# A nanobody against a DUF4145 domain-containing protein

The starting design was a nanobody of 113 residues, modelled against a largely helical surface of its target, a DUF4145 domain-containing protein from Cyanophyceae. All structures and binding outcomes here were computed, and none came from an experiment.

Target sequence: MTQGQHPVERMDYHLDGITEAELLVLKTHLLIEKALFTAVQRRLPNPYFLQKAKPGFAQLLSLAKAFFYKEGQEEIWEAIQALNAIRNRLAHELEPGDMKSELRKMSCVTHLPDDFSLEHPSALSVLNHVAGFLIGFASSLST

Starting nanobody: QVQLQESGGGLVQPGGSLRLSCAASGTTISKKTMGWYRQAPGKERELVASIAYENSTLYAESVEGRFTISRDNVKNTLYLQMNSLKPEDTAMYYCRDAYTNSWGQGTQVTVSS

Predicted starting complex, target first:
Amino acid sequence: MTQGQHPVERMDYHLDGITEAELLVLKTHLLIEKALFTAVQRRLPNPYFLQKAKPGFAQLLSLAKAFFYKEGQEEIWEAIQALNAIRNRLAHELEPGDMKSELRKMSCVTHLPDDFSLEHPSALSVLNHVAGFLIGFASSLST
Amino acid sequence: QVQLQESGGGLVQPGGSLRLSCAASGTTISKKTMGWYRQAPGKERELVASIAYENSTLYAESVEGRFTISRDNVKNTLYLQMNSLKPEDTAMYYCRDAYTNSWGQGTQVTVSS
């Protein structure tokens, strides 16, 4: 996949062994990672060294919090951390188990049913709105 | 700079209706994920309704079927139509775009006989 060329054109596309909701999580993670990188590099006197270091998502998140954290925002930063945890489980576990705690933390801006999972019939709609809020927050750090 | 101003709250009897407005300036709301939140005394803020940039909507279970989120792109204003109001809907109501991290003054909705 090339950068800047991933519009969501195929909402009904299914990869073998992956759902549309899971794909949305993976894509949201990538978009937030890019937004965090952009925000952090704008605050550095020598940002090309950050690019060469190729920091992982958790490292970028820590750097972004070091520059931008404000009291009263604990839950949205925790939501981004939970998104990373969910993405990691999807990427590294053949059959990830119940992720209710992580999903509730990621979706702090919504109130999920107790039985919510990535296979829930409303998962794609809920996650689209969650993604909008998290991506919007991360993008605002550069303004 | 971006400013969001909520209005339209008030005191209403159970079963009544209110329409909240959120006038936006310094930004356009037509291609953003926008939301209405509420906070009752002693409780956490919760999302009540959101409208995604492509106009799909999401509602908290407690308000589904009674509340409707909408936006008017010409007036640059977000709305929440609240019908069949219950005492548990009593709260301070806030609007939010996806890029705003601070909470403004809000508009109080009180449902009481």
């Amino acid at each position: 996949m090339t950068q800047g060329q991933h519009p969501v054109e195929r909402m009904d596309y299914h990869l073998d062994g992956i759902t549309e909701a899971e794909l949305l999580v993976l894509k949201t993670h990538l978009l937030i990672e890019k937004a965090l990188f952009t925000a952090v590099q704008r605050r550095l006197p020598n940002p090309y060294f950050l690019q060469k270091a190729k920091p992982g998502f958790a490292q970028l998140l820590s750097l972004a919090k070091a520059f931008f954290y404000k009291e009263g925002q604990e839950e949205i930063w925790e939501a981004i951390q939970a998104l990373n945890a969910i993405r990691n489980r999807l990427a590294h576990e053949l059959e990830p188990g119940d992720m209710k705690s992580e999903l509730r933390k990621m979706s702090c801006v919504t109130h999920l049913p107790d039985d919510f999972s990535l296979e829930h019939p409303s998962a794609l709609s809920v996650l689209n709105h969650v993604a909008g809020f998290l991506i919007g927050f991360a993008s605002s750090l550069s303004t | 700079q971006v400013q969001l101003q909520e209005s339209g709250g008030g005191l209403v009897q159970p079963g009544g209706s209110l329409r909240l407005s959120c006038a936006a300036s310094g930004t356009t709301i037509s291609k953003k994920t926008m939301g209405w939140y509420r906070q009752a005394p002693g409780k956490e803020r919760e999302l009540v309704a959101s409208i995604a940039y492509e106009n799909s909507t999401l509602y908290a279970e407690s308000v589904e079927g009674r509340f409707t989120i909408s936006r008017d792109n010409v007036k640059n204003t977000l709305y929440l139509q609240m019908n069949s109001l219950k005492p548990e809907d009593t709260a301070m109501y806030y609007c939010r775009d996806a890029y705003t991290n601070s909470w403004g003054q809000g508009t109080q909705v009180t449902v009481s006989s």

Numbering runs sequentially along each chain and follows no antibody scheme.

The nanobody's CDR2 gathered around target His129: Ser50 and Ser56 hydrogen-bonded to it, while Ala52 and Leu58 rested against it. Binder Glu54 hydrogen-bonded to the target's neighbouring Asn128. Further along that target helix, Gly132 and Phe133 met Thr33 of CDR1, and the stretch out to Ser139 met Ala98 and Tyr99 of CDR3. In the framework, Tyr37 touched target Phe133, Leu47 touched target Val109, and Glu44 lay near the like charge of target Glu75.

## CDR1 and CDR2 along the His129 helix

The first design, Glu54→Tyr + Thr57→Leu, gave a large predicted gain. Position 54 exchanged its hydrogen bond to target Asn128 for packing against target Ile135, a nonpolar partner suited to an aromatic ring. Position 57 only grazed the target before and after, while binder Leu47 and Leu58 both picked up target Leu112. This comparison alone could not divide the credit. Both changes were carried forward into the reference, the best design so far, on which each new design was built and against which it was judged.

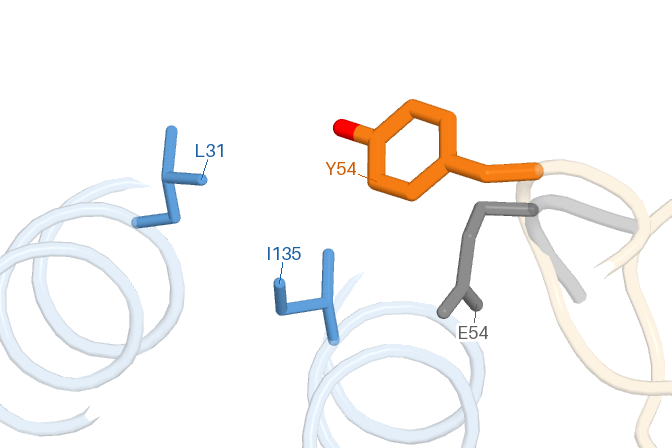
Glu54→Tyr near target Leu31 and Ile135, with the old binder laid onto the new pose, the old side chain gray, the new one orange and target residues blue. The close-ups each come from a single predicted structure, whose polar contacts are dashed; some don't hold up in repeat predictions, and the text doesn't count them.

Thr33→Ile was predicted to be strongly deleterious. Threonine had rested against target Phe133, and with isoleucine the nanobody could not be placed reliably. The site may have had little room for a larger side chain.

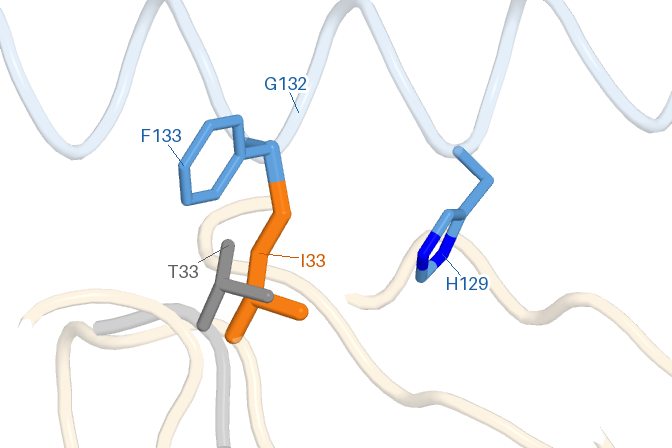
Thr33→Ile beside target His129, Gly132 and Phe133.

Tyr54→Arg + Leu58→Phe underperformed badly in silico. Arginine left target Ile135 and formed salt bridges with target Asp12 and Asp16. Phenylalanine kept target Thr110 and His129 but lost Leu112 and Val126, and the binder's framework lost its hold on target His111 and Leu112. The new salt bridges apparently did not make up for the lost packing, though either change could have been responsible.

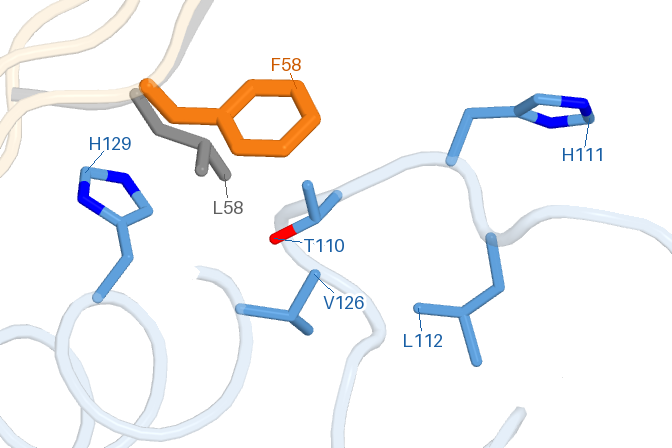
Leu58→Phe among target Thr110, Leu112, Val126 and His129.

Tyr53→Leu + Leu58→Val brought a large predicted loss. Position 53 kept target Gly132 and Ile135 but lost Gly136, valine reached only target His129, and the same framework contacts disappeared. Both side chains had shrunk, so the pair probably left the interface less well filled.

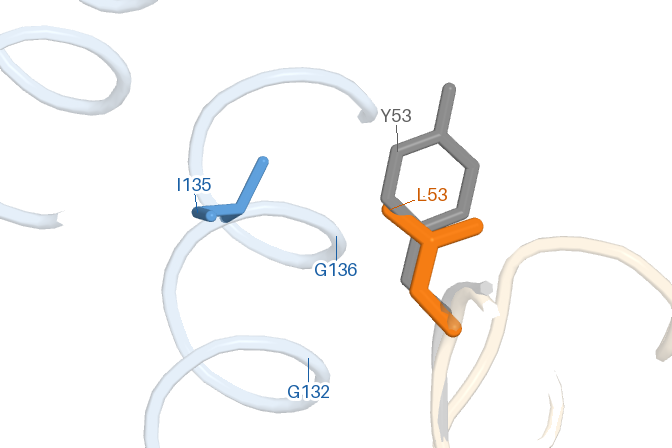
Tyr53→Leu against target Gly132, Ile135 and Gly136.

With Ser56→Arg, the nanobody was expected to be a stronger binder. Serine had hydrogen-bonded to target His129. Arginine instead lay along target Met11 and Asn128 and formed a salt bridge with target Asp16, its length presumably delivering a positive charge to an acid beyond serine's reach.

The surroundings shifted too. Binder Tyr54 gained a hydrogen bond to target Gln5, binder Tyr37 moved from target His111 to the backbone of Val109, and binder Leu47 traded target Leu112 for Thr110. This design became the reference.

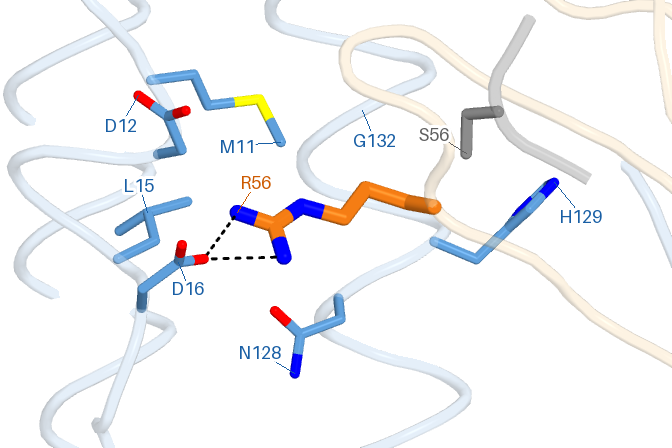
Ser56→Arg with target Met11, Asp16, Asn128 and His129.

## The CDR2 strands and their turn

Ala52→Glu produced a large predicted loss. Alanine's methyl group had been tucked against target His129 and Gly132, and the variant had no dependable bound arrangement. A spot so close to the helix probably could not house a longer, charged side chain.

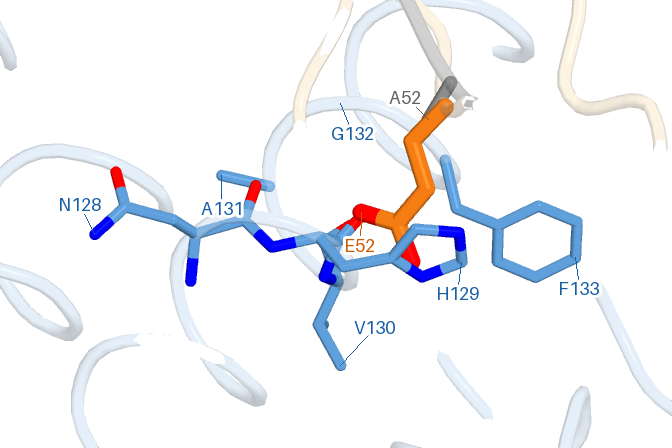
Ala52→Glu, laid onto the earlier design's pose, near target His129, Gly132 and Phe133.

Leu58→Pro was predicted to be highly deleterious. Leucine had touched target Thr110, Val126 and His129, whereas proline yielded no trustworthy complex. Proline has less reach and lacks a backbone NH, so it may have disturbed both the packing and the binder's own strand.

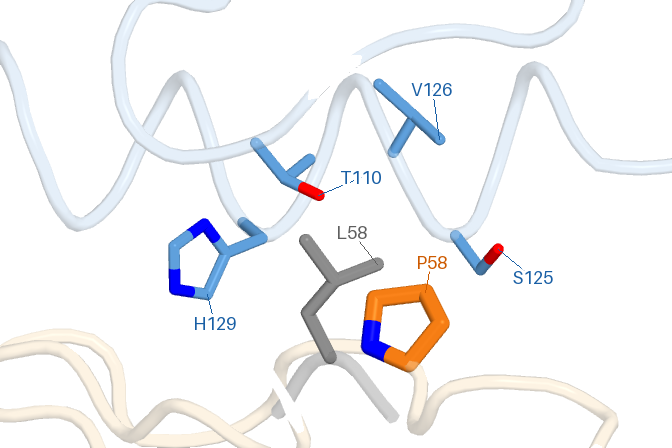
Leu58→Pro, laid onto the earlier design's pose, near target Thr110, Val126 and His129.

The design with Ser50→Arg + Tyr54→Leu was expected to be a much weaker binder. In the reference, Ser50 hydrogen-bonded to target His129, and Tyr54 lay against target Arg10, Met11 and Asp12 while bonding to Gln5. The variant's placement was uncertain. Crowding at 50 and loss of the ring at 54 were both plausible causes.

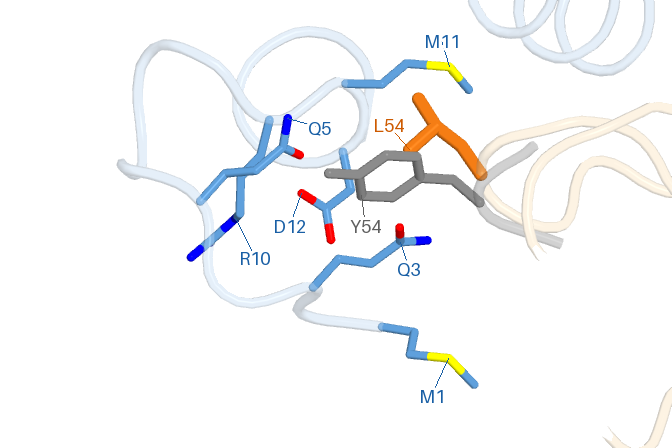
Tyr54→Leu, laid onto the earlier design's pose, near target Gln5, Arg10, Met11 and Asp12.

Lys31→Gly + Arg56→Glu fell far below the reference in silico, and no convincing complex emerged. Lysine had only brushed target Gly136, but arginine had paired with target Asp16, which glutamate would tend to repel. The charge reversal was the likelier cause, although glycine might also have loosened CDR1.

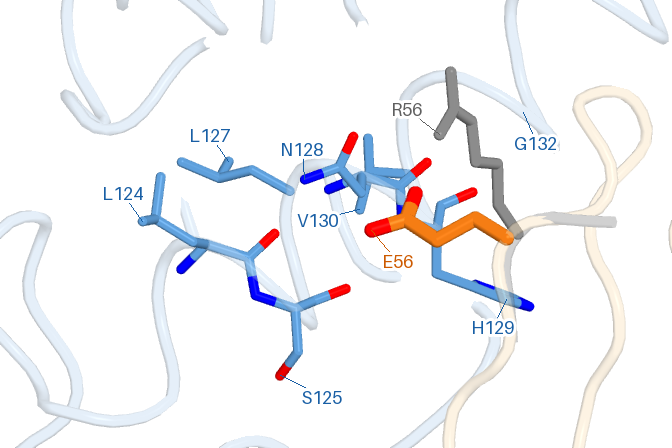
Arg56→Glu, laid onto the earlier design's pose, near target Ser125, Asn128 and His129.

Leu57→Thr, a return to the starting residue, was predicted to be neutral. Neither side chain made much contact, and binder Tyr37 lost its hydrogen bond to target Val109 at no evident cost. This suggested that the first design's gain had come mainly from Tyr54. The reference kept Leu57.

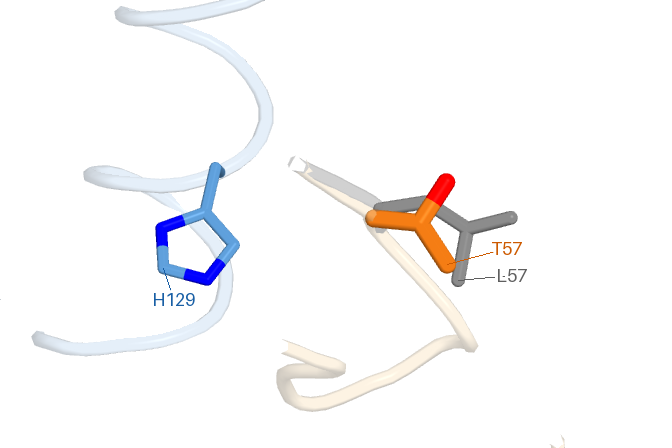
Leu57→Thr beside target His129.

Lys31→Tyr + Arg56→Ser led to a predicted loss. Position 31 stayed at the fringe, near target Gly136. Serine recovered its hydrogen bonds to target His129, but the salt bridge to target Asp16 went, as did binder Tyr54's bond to target Gln5. That fitted the earlier benefit of arginine, without excluding an effect from Tyr31.

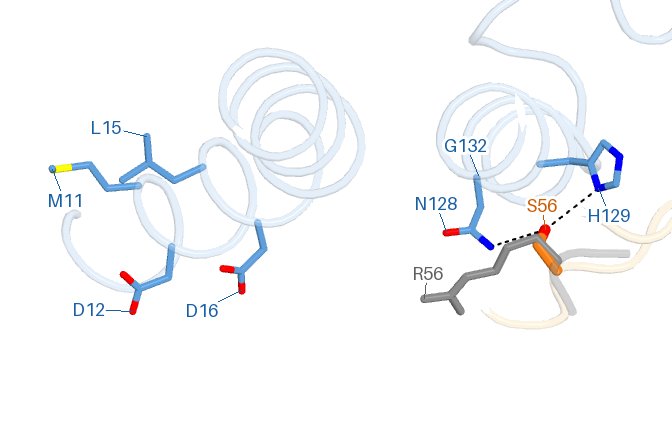
Arg56→Ser with target Met11, Asp16, Asn128 and His129.

Leu58→Gln underperformed by a wide margin in silico. Where leucine had fitted among target Thr110, Val126 and His129, glutamine left the binding geometry unresolved. The two are similar in size, so the site appeared to need leucine's nonpolar character or its particular shape.

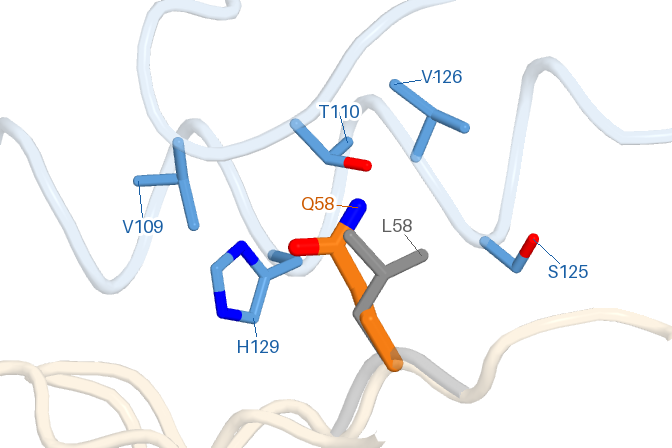
Leu58→Gln, laid onto the earlier design's pose, near target Thr110, Val126 and His129.

## The surface around target Gly132

Tyr53→Phe left predicted binding about the same. The ring still covered target Gly132, Ile135 and Gly136 and now touched Met11, while binder Tyr54 switched its hydrogen bond from target Gln5 to the backbone of Glu9. Glycines leave a flat patch on a helix where a ring can lie, and the hydroxyl seemed dispensable. Tyr53 stayed in the reference.

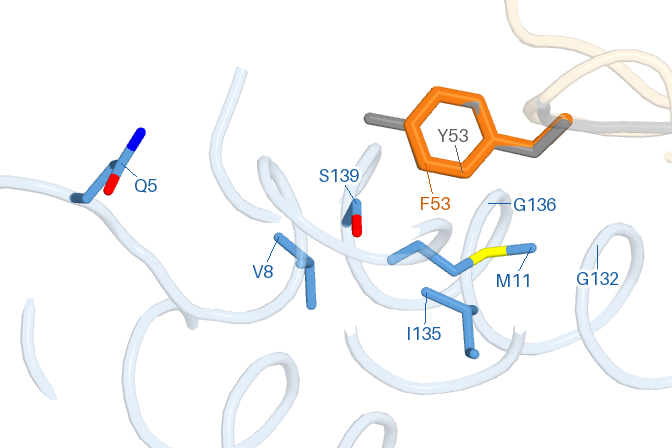
Tyr53→Phe with target Met11, Gly132, Ile135 and Gly136.

For Tyr53→Arg, the prediction was a large loss. Without the ring over target Gly132, Ile135 and Gly136, the nanobody found no reliable seat. A flexible, charged side chain was probably a poor match for that flat, nonpolar patch.

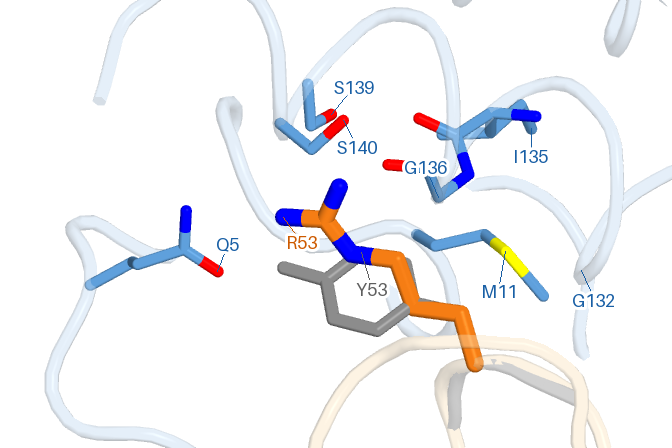
Tyr53→Arg, laid onto the earlier design's pose, near target Gly132, Ile135 and Gly136.

Ala52→Thr + Leu57→Pro was predicted to be severely deleterious. Threonine kept alanine's contacts with target His129 and Gly132, and position 57 remained peripheral. However, binder Tyr53 came away from target Gly132 and Ile135. Extra bulk at 52 or a backbone constraint at 57 could have displaced the ring.

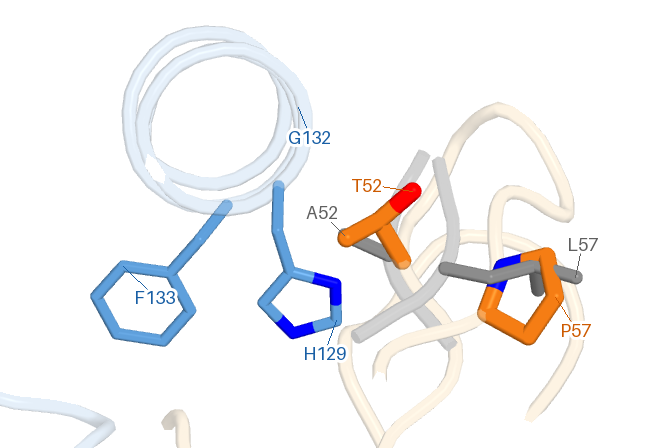
Ala52→Thr + Leu57→Pro with target His129, Gly132 and Phe133.

## Between target His129 and the Val109 loop

Ser50→Gly was expected to make a far weaker binder. Serine had both packed against and hydrogen-bonded to target His129, which glycine scarcely reached. Binder Arg56 gained hydrogen bonds to the helix, but binder Leu47 and Tyr54 lost contacts. The small hydroxyl side chain seemed to help seat the whole interface.

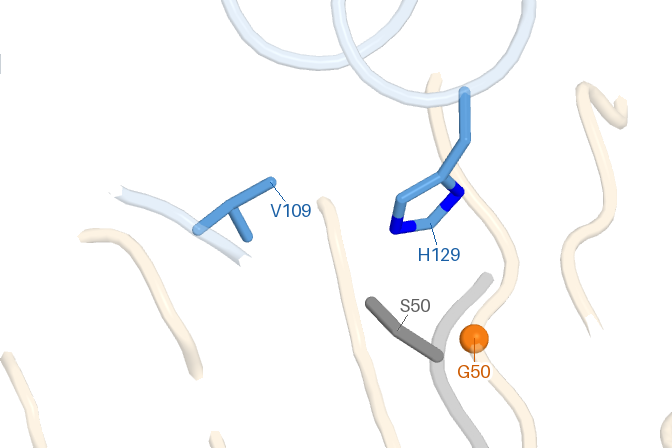
Ser50→Gly near target Val109 and His129.

Thr33→Met came with a large predicted loss. Methionine kept target Phe133 and added Val109 and His129, while binder Leu47 lost target Thr110. These contacts did not readily explain the result, though methionine, like isoleucine, was larger than threonine and lacked its hydroxyl.

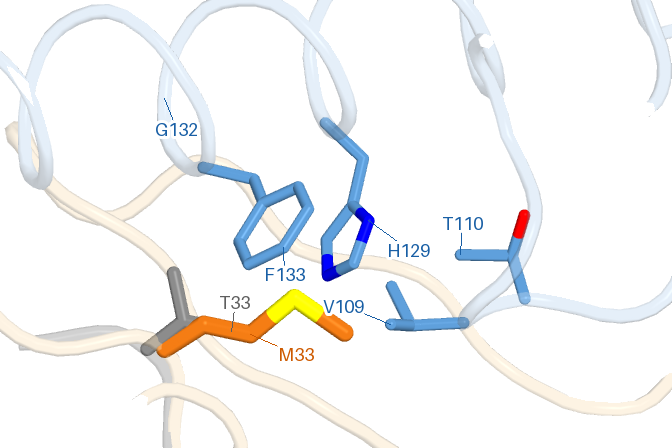
Thr33→Met among target Val109, His129 and Phe133.

Leu58→Tyr greatly underperformed the reference in silico. Tyrosine retained target His129 but lost Thr110 and Val126. As with phenylalanine, a broad ring appeared unable to reproduce the fit of leucine's branched tip.

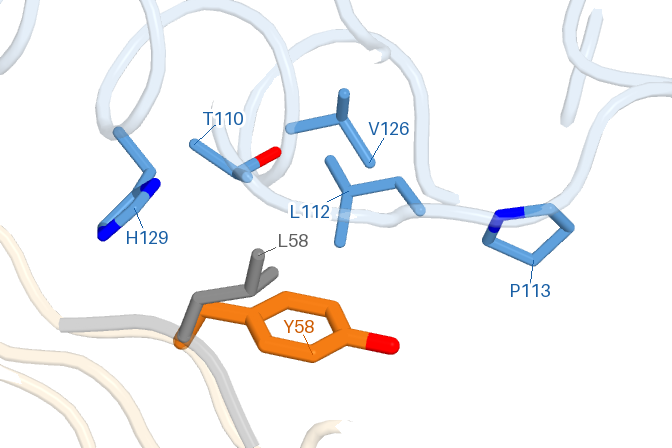
Leu58→Tyr near target Thr110, Leu112, Val126 and His129.

## The whole interface

The best design overall carried Glu54→Tyr + Ser56→Arg + Thr57→Leu. It far outperformed the starting nanobody in silico, and its interface was modelled with confidence.

Final nanobody: QVQLQESGGGLVQPGGSLRLSCAASGTTISKKTMGWYRQAPGKERELVASIAYYNRLLYAESVEGRFTISRDNVKNTLYLQMNSLKPEDTAMYYCRDAYTNSWGQGTQVTVSS

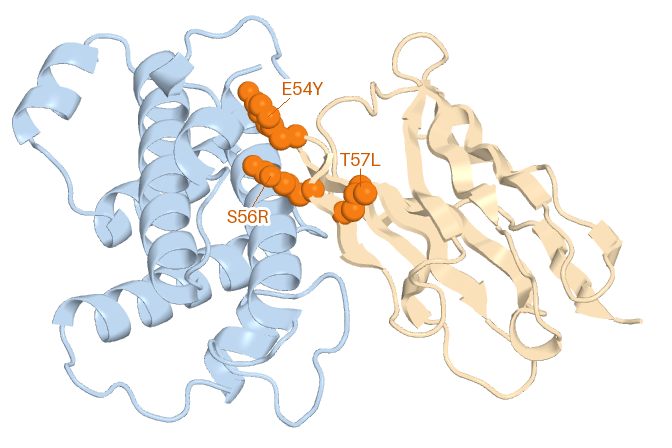
The final complex, with the target pale blue, the binder pale orange and the side chains that differ from the start as orange spheres.

For this target, the predictions favored a CDR2 fitted closely around target His129: a small hydrogen-bonding serine at binder position 50, a compact alanine at 52, and leucine at 58 spanning target Thr110, Val126 and His129. They favored an aromatic ring at 53, either tyrosine or phenylalanine, over the target's glycine patch. Tyrosine at 54 and arginine at 56 extended the interface to the target's N-terminal region, with arginine meeting Asp16.

Outside CDR2, threonine was preferred at binder position 33, against target Phe133. Binder Tyr37, Leu47 and Tyr99 also made contacts but were never varied. Position 57 accepted leucine or threonine.

The predictions disfavored larger nonpolar residues at 33, glycine at 50, glutamate at 52, arginine at 53, and every replacement tried at 58. Glutamate at 56 looked unfavorable too, though it appeared only in a paired change. Above all, they favored reaching new target surface while preserving the close fit along the His129 helix.